# An antibody Fv against a bacterial YCII-related domain-containing protein

## The starting design and its site

The starting design is an antibody Fv that sits across a helix and the neighbouring strands of a bacterial YCII-related domain-containing protein. All structures and outcomes here are computed predictions, with no experimental confirmation.

Target sequence: MSKFVLAHIGFEQPTDEIMAAWMKWFEDIKDLTVENVGLGIGKEVSPAGIKDINFDSQVTTGYTIIEVESLDEAVKIAQACPSITSIKVQEVRSH

Starting design: VH: QITLKESGPTLVKPTQTLTLTCTVSGFSVNTAILNWIRQPPGKALEWLGVIYAIFENEYNAAFMSRLTITKDNSKNQVVLTMNNMDPVDTATYYCARLDLTEDLTKKLYWGQGTLVTVSS VL: DIQMTQSPSSLSASVGDRVTITCKASQDISNYLAWYQQKPGKAPKLLIYDATSLETGVPDRFSGSGYGTDFTFTISSLQPEDIATYFCQQSNSFQLTFGQGTKLEIK

Predicted starting complex, target first:
Amino acid sequence: MSKFVLAHIGFEQPTDEIMAAWMKWFEDIKDLTVENVGLGIGKEVSPAGIKDINFDSQVTTGYTIIEVESLDEAVKIAQACPSITSIKVQEVRSH
Amino acid sequence: QITLKESGPTLVKPTQTLTLTCTVSGFSVNTAILNWIRQPPGKALEWLGVIYAIFENEYNAAFMSRLTITKDNSKNQVVLTMNNMDPVDTATYYCARLDLTEDLTKKLYWGQGTLVTVSS
Amino acid sequence: DIQMTQSPSSLSASVGDRVTITCKASQDISNYLAWYQQKPGKAPKLLIYDATSLETGVPDRFSGSGYGTDFTFTISSLQPEDIATYFCQQSNSFQLTFGQGTKLEIK
């Protein structure tokens, strides 16, 4: 078993249908889920300066940490997610 | 069994910051839709705000300048912070889970409420 | 920003009477309307959801009807234990709003 971060990319206005689809997905994976974190207002800091984060198709809106056997299993879980733009699936490093 | 329990001070002084905690059981705060709602004595219920899993919080415009709702996932809790309390903010404060099913049925599950009195 | 206007604000009736309470929404809320009973010092108790659906464990003398903007709550035969305040609540928006309530008393 390994931990994988599913970073939720893209914002859409929550309708009842969108919210219900997310609630179903969370329920379907609840036994595999280590953590869910929603992300709100923020700024991007870089050598170029400080920018406000806009809630658009590129923003990270949250992350889900799951524990499964492989990256392939984590990708299958991400594919079932009602995300509109994308989900970045990455294994948590062991150190 | 789903349960919600509000806790915090029952008396605060004007201008102080109120912090209320909603401890939940039977579900994870991480993915729930949780509301804070209050009722001044003898008056109608007033919705204060909602926290989601991955969407931005929403607040009642009348209160949004002094409200913050946060989660503590490790304790399965939701926290209401309300700045600059005034005697008119005396009310029973409720947390409530909004359940939303695939057929789009919405139901609220309420805590018992906690009375907060704001006076000198 | 959806306003719920409830009528009447208070009501006095005899045991066995039919009681009717109405709510009007300031805009179309489909069937996203709930009715609650609240007794002094207690949290609201859900009676009706989705405008017409009876919550589990609620006596069938309670009913709801309506769609869109005009909603009606009915107690077919008033019982002594029905003394309470009743109010509607819309959830067409996640920004919930509530009727001001109807105080029901028994003569």

Numbering is sequential along each chain. Binder residues are marked heavy or light, and all others belong to the target.

On the target helix, M19 is surrounded by heavy I33, heavy Y52, heavy F55, heavy L100 and light F94. Nearby, D16 forms a salt bridge with heavy K106 and a hydrogen bond with light Y32. CDR-H1 and CDR-H2 cover the aromatic residues W22 and F26 and reach the strand around N36.

## Contacts along the helix and the adjoining strand

Heavy L100T puts a smaller, polar side chain in CDR-H3, where the leucine rests against M19 and A20. The variant shows much poorer predicted binding than the starting design, which remains the running best. No reliable pose emerges, but threonine plausibly offers too little nonpolar surface for this part of the helix.

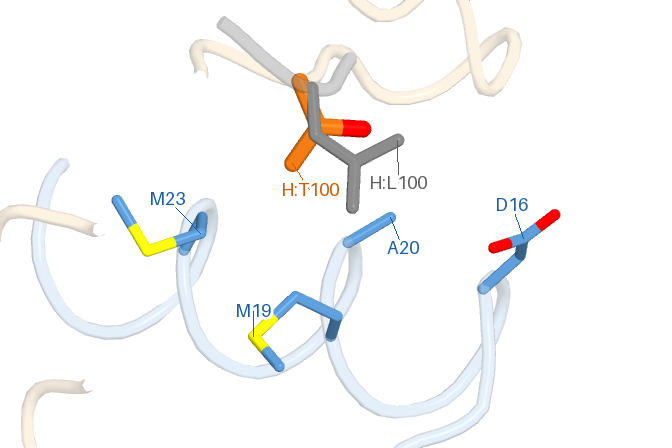
Heavy L100T, with the old side chain in gray, the new one in orange and target D16, M19, A20 and M23 in blue. Dashes in these pictures mark polar contacts in a single prediction; only those that persist from model to model count as bonds in the text.

Heavy T31S removes a methyl group from a CDR-H1 residue that touches F26 and N36. With this mutation, the target is predicted to find the binder a tighter partner, and the variant becomes the running best. Serine keeps F26 and gives up N36, while heavy N30 gains contact with E35 and heavy I54 with H8 and F26. The smaller residue may let both loops settle closer to the target.

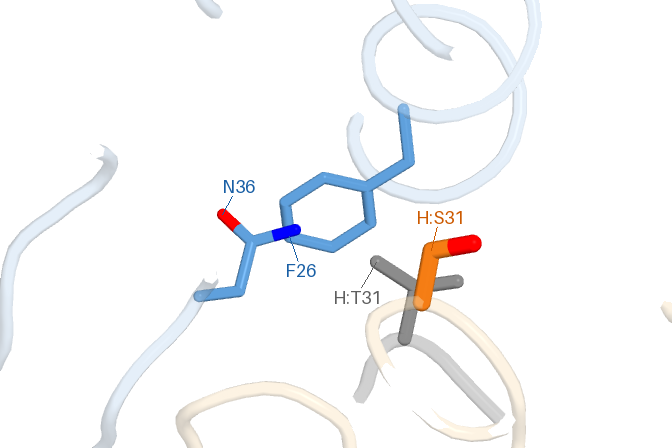
Heavy T31S with target F26 and N36.

Heavy N30S and heavy F55V come together. The CDR-H1 asparagine touches E35 and hydrogen-bonds to the N36 backbone, and the CDR-H2 phenylalanine lies against P14, M19 and W22. Predicted affinity for the target worsens sharply, and the pair is dropped. The binder cannot be placed with confidence. Both side chains become shorter, so a lost hydrogen bond, lost aromatic packing or both could be responsible.

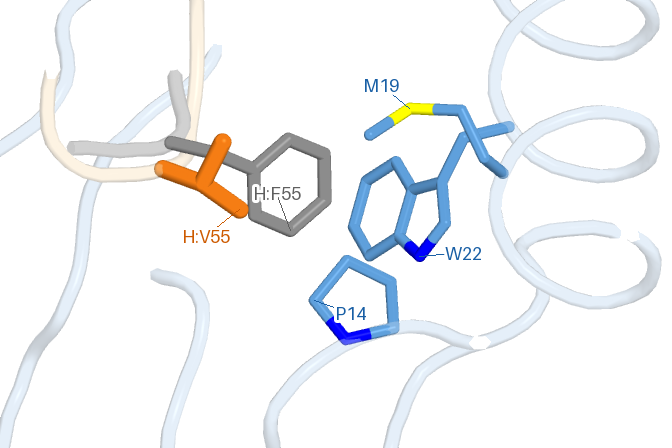
Heavy F55V, laid onto the earlier design's pose, with target P14, M19 and W22.

Heavy I54L is paired with heavy L104N. The CDR-H2 isoleucine sits in a pocket between helix and strands, lined by H8, W22, F26, N36, V37 and G38, while the CDR-H3 leucine lies on D16 and E17. The modelled interface is likely far worse than that of the running best, and neither mutation is kept. The pose is uncertain, leaving altered shape in the pocket and reduced nonpolar contact on the helix as possible causes.

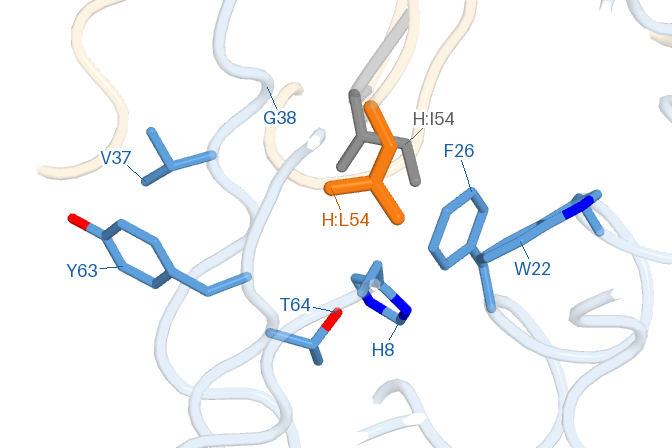
Heavy I54L with target H8, W22, F26, V37, G38, Y63 and T64.

The same pocket mutation, heavy I54L, is next combined with heavy E58N, at a CDR-H2 glutamate that only grazes Q13. The pair leaves the design a much weaker predicted binder and is set aside. Leucine retains H8, W22 and F26 but loses N36, V37 and G38. Heavy N58 makes no lasting contact, and heavy N30 gains packing against N36. Both leucine variants fare badly, which suggests that the pocket prefers isoleucine's branching, although neither isolates the mutation.

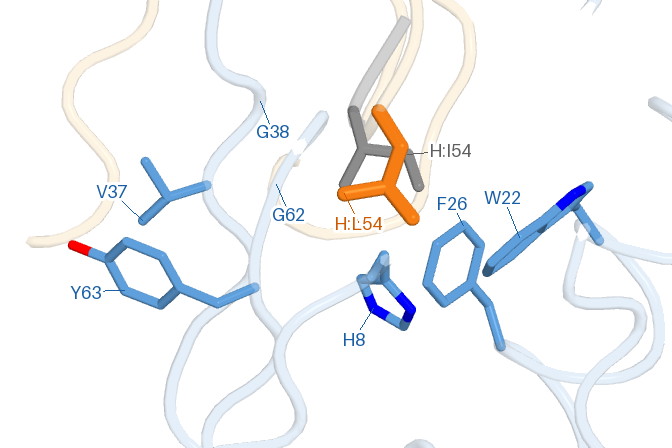
Heavy I54L with target H8, W22, F26, V37, G38, G62 and Y63.

## The methionine patch and the aromatic pocket

Heavy I33L and heavy L100I exchange isomers around M19. The CDR-H1 isoleucine touches M19 and M23, and the CDR-H3 leucine touches M19 and A20. The variant shows poorer predicted binding and is not carried forward. Heavy L33 keeps only M19, heavy I100 adds M23, and heavy K106 gains packing against D16. At the strand, heavy N30 loses its hydrogen bond to N36, and heavy I54 loses N36 and V37. Changed branching over the helix may shift the binder's hold on the strand.

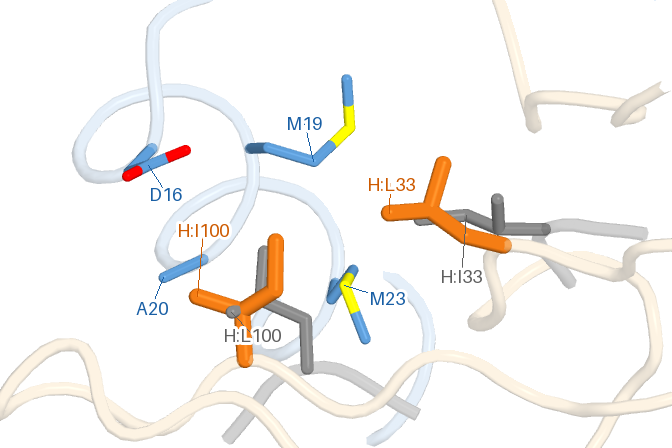
Heavy L100I and heavy I33L with target D16, M19, A20 and M23.

Heavy A53Y and heavy E102Y replace a CDR-H2 alanine that meets F26 and a CDR-H3 glutamate that lies along K24. With both tyrosines in place, the target is expected to find the binder a far looser partner, so the running best stands. No dependable pose results. A ring may not fit in the alanine's space, and removing a negative charge beside K24 could also cost something.

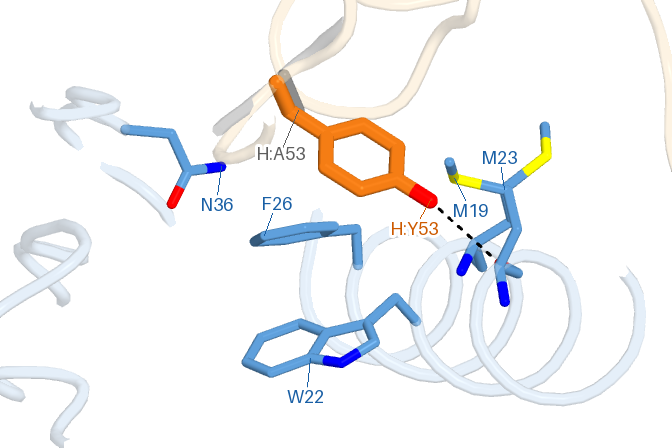
Heavy A53Y with target M19, W22, M23, F26 and N36.

Heavy I33L is then made alone, at the isoleucine that spans M19 and M23. Computed affinity falls steeply, and the mutation is dropped. Leucine still touches both methionines, so their loss cannot be the explanation. Heavy S31 gains packing and a hydrogen bond with E27, and the heavy A53 backbone bonds to N36. Meanwhile heavy N30 loses E35 and its bond to N36, and heavy I54 also loses N36.

Both variants carrying heavy L33 thus disturb the strand contacts, a plausible common cause. The milder loss alongside heavy L100I hints that this second mutation partly compensates.

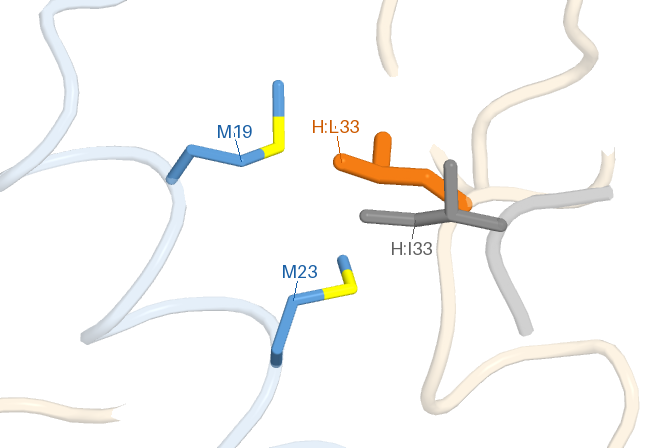
Heavy I33L with target M19 and M23.

Heavy N30H and heavy I54Y put rings in place of the asparagine that engages E35 and N36 and the isoleucine that fills the pocket by H8, W22 and F26. The predicted interface is likely much worse than that of the running best, and the pair is discarded. With no trustworthy pose, the cause stays open: tyrosine may overfill the pocket, and histidine may fail to reproduce the bond to the N36 backbone.

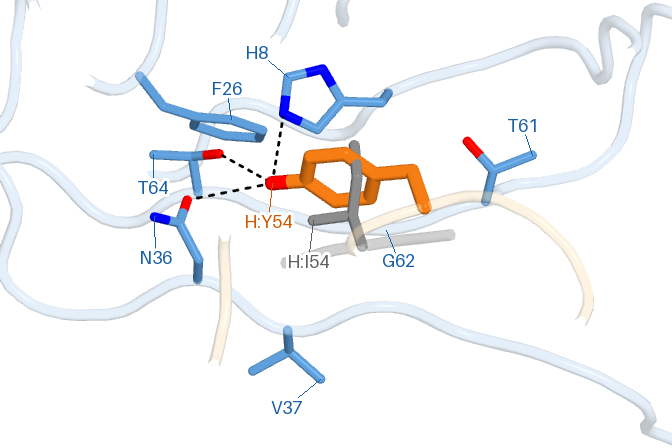
Heavy I54Y with target H8, F26, N36, V37, T61, G62 and T64.

Heavy A53P comes with heavy D99E. The alanine touches F26, whereas the CDR-H3 aspartate has no consistent target contact. Together they leave the design a stronger predicted binder, and both enter the running best. Proline reaches M23 and N36 as well as F26, while heavy E99 still makes no stable contact. The compact proline ring may fill spare room and stiffen CDR-H2, though an indirect contribution from the glutamate cannot be excluded.

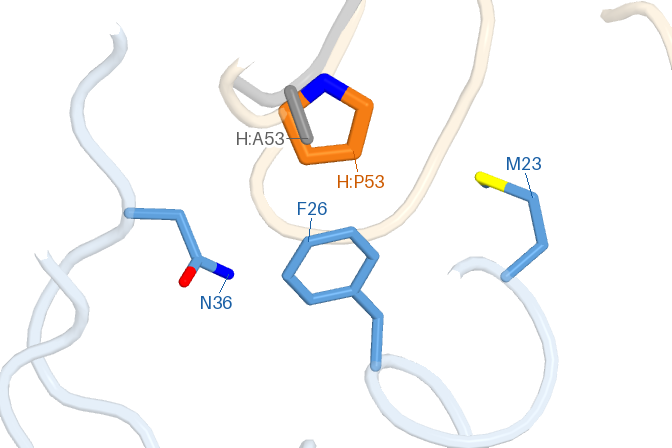
Heavy A53P with target M23, F26 and N36.

## The start of the helix and the neighbouring hydrophobic surface

Heavy F55A and light Y32H alter the ring that covers P14, M19 and W22 and a CDR-L1 tyrosine that now only brushes D16. The variant shows poorer predicted binding and is not kept. Alanine makes no persistent contact and histidine remains marginal at D16, although heavy I54 picks up G38. The missing phenyl ring is the likelier cause, since it supplies most of the affected packing.

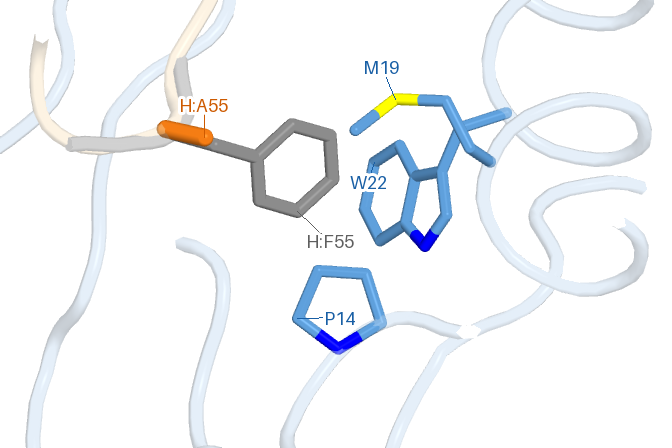
Heavy F55A with target P14, M19 and W22.

Light Y32S and light S53N change that same tyrosine beside D16 and a CDR-L2 serine with no regular target contact. The target is predicted to find this variant an essentially unchanged partner, and the running best is retained. Neither new residue engages the target, which suggests that both positions are peripheral at this stage.

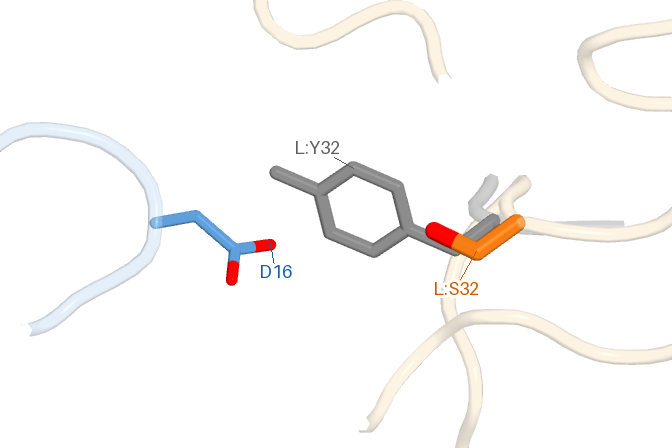
Light Y32S with target D16.

Heavy I54P and heavy L100I replace the pocket isoleucine, which contacts H8, W22, F26, N36 and V37, and the leucine over M19 and A20. Predicted affinity worsens greatly, and both mutations are left behind. The binder has no well-defined placement. A second proline directly after heavy P53 could distort the loop and underfill the pocket, but its effect cannot be separated from that of heavy L100I.

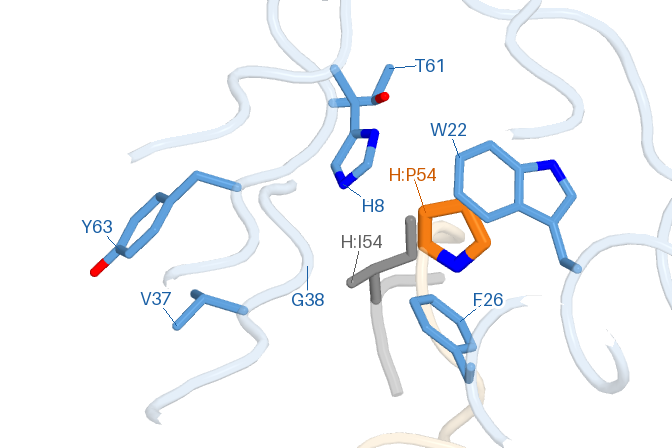
Heavy I54P with target H8, W22, F26, V37, G38, T61 and Y63.

Heavy F55V, on its own, replaces the ring against P14, M19 and W22 with a short, branched side chain. The computed interface is likely worse than that of the running best, so phenylalanine stays. Valine leaves those partners and only skims G38, L39 and T61, while heavy E56 gains contact with G40. As with alanine here, a nonpolar side chain seems insufficient without the reach of the ring.

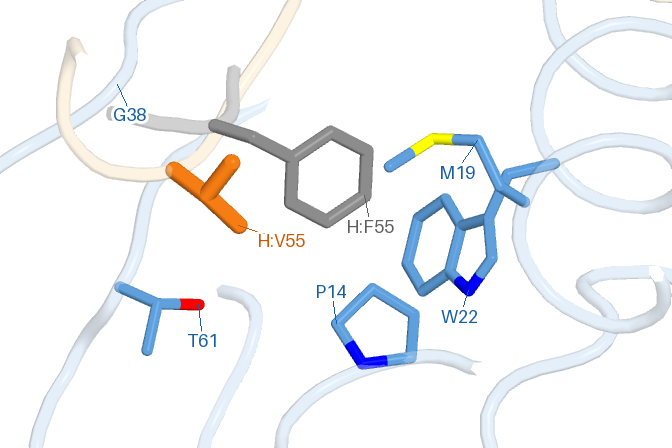
Heavy F55V with target P14, M19, W22, G38 and T61.

## The rim of the interface

Heavy L104F enlarges the CDR-H3 residue lying on D16 and E17. It leaves the design a weaker predicted binder and is not adopted. Phenylalanine keeps both partners and adds A20, and heavy E102 gains a salt bridge with K24. These added contacts do not explain the decline, though a bulky ring may suit the acidic surface less well than leucine does.

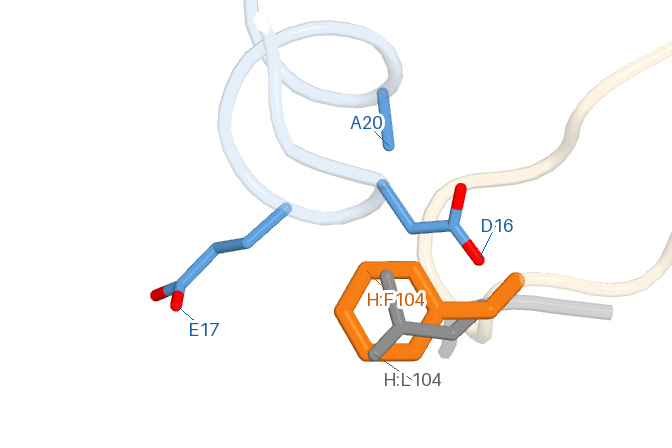
Heavy L104F with target D16, E17 and A20.

Heavy E56P in CDR-H2 is combined with heavy E99D, which restores the starting residue in CDR-H3. Neither glutamate has a stable target contact. The variant shows roughly unchanged predicted binding and does not replace the running best. Proline now touches F11, while the aspartate remains unengaged. This fits a minor role for heavy position 99, unless the two mutations offset each other.

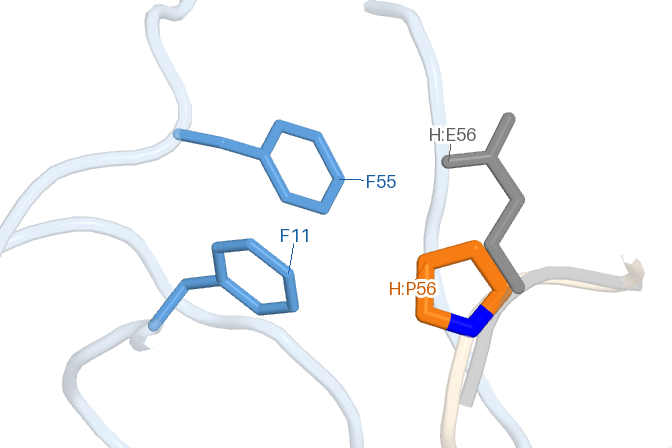
Heavy E56P with target F11 and target F55.

Light F94M substitutes a flexible side chain for the CDR-L3 ring that borders M19. The target is expected to find the binder about as good a partner as before, and the running best stays. Methionine makes only glancing contact with M19, and heavy I54 gains G38. The heavy chain may already cover M19 well enough to tolerate this change.

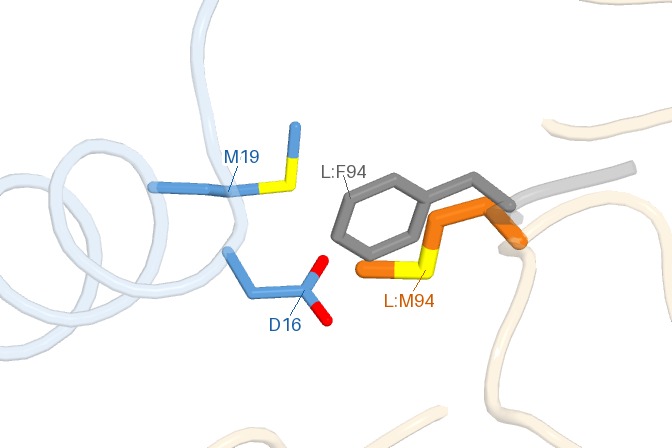
Light F94M with target D16 and M19.

## The assembled interface

The best design overall carries heavy T31S, heavy A53P and heavy D99E. Its predicted binding is far better than that of the starting design, and its interface is modelled with moderate confidence.

Final design: VH: QITLKESGPTLVKPTQTLTLTCTVSGFSVNSAILNWIRQPPGKALEWLGVIYPIFENEYNAAFMSRLTITKDNSKNQVVLTMNNMDPVDTATYYCARLELTEDLTKKLYWGQGTLVTVSS VL: DIQMTQSPSSLSASVGDRVTITCKASQDISNYLAWYQQKPGKAPKLLIYDATSLETGVPDRFSGSGYGTDFTFTISSLQPEDIATYFCQQSNSFQLTFGQGTKLEIK

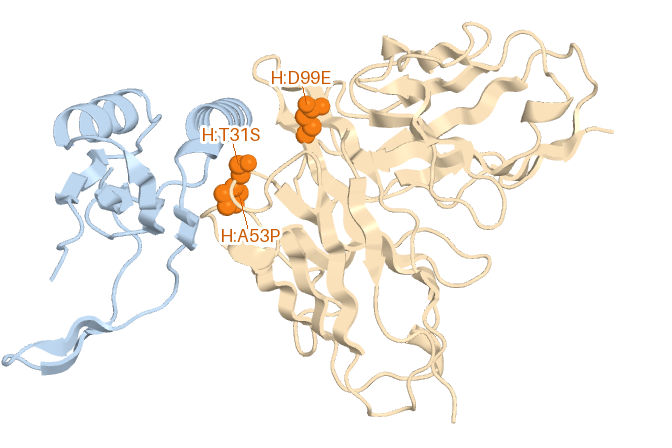
The whole final complex, with the target in pale blue, the binder in pale orange and the side chains that differ from the start as orange spheres.

The predictions favor a binder whose heavy chain fits closely against the nonpolar face of the helix while holding the adjacent strand. The preferred core has isoleucine at heavy 54 in the pocket by H8, W22 and F26, and a large aromatic side chain at heavy 55 across P14, M19 and W22. Isoleucine at heavy 33 and leucine at heavy 100 help enclose M19. Compact residues suit the surface beside F26: serine at heavy 31 and, on evidence from a paired mutation, proline at heavy 53.

Polar contacts frame this core. Heavy N30 and the framework residue heavy K71 hydrogen-bond to the N36 backbone, and heavy K106 pairs with D16, although none is tested alone. Light positions 32, 53 and 94 and heavy positions 56 and 99 appear more tolerant.

The predictions argue against shrinking heavy 55, placing a small polar residue at heavy 100 or enlarging heavy 104 to phenylalanine. Paired mutations also caution against tyrosine at heavy 53 and against leucine, tyrosine or proline at heavy 54. Even exchanging isoleucine for leucine at heavy 33 is disfavored, so the shape of a core side chain appears to matter as well as its hydrophobicity.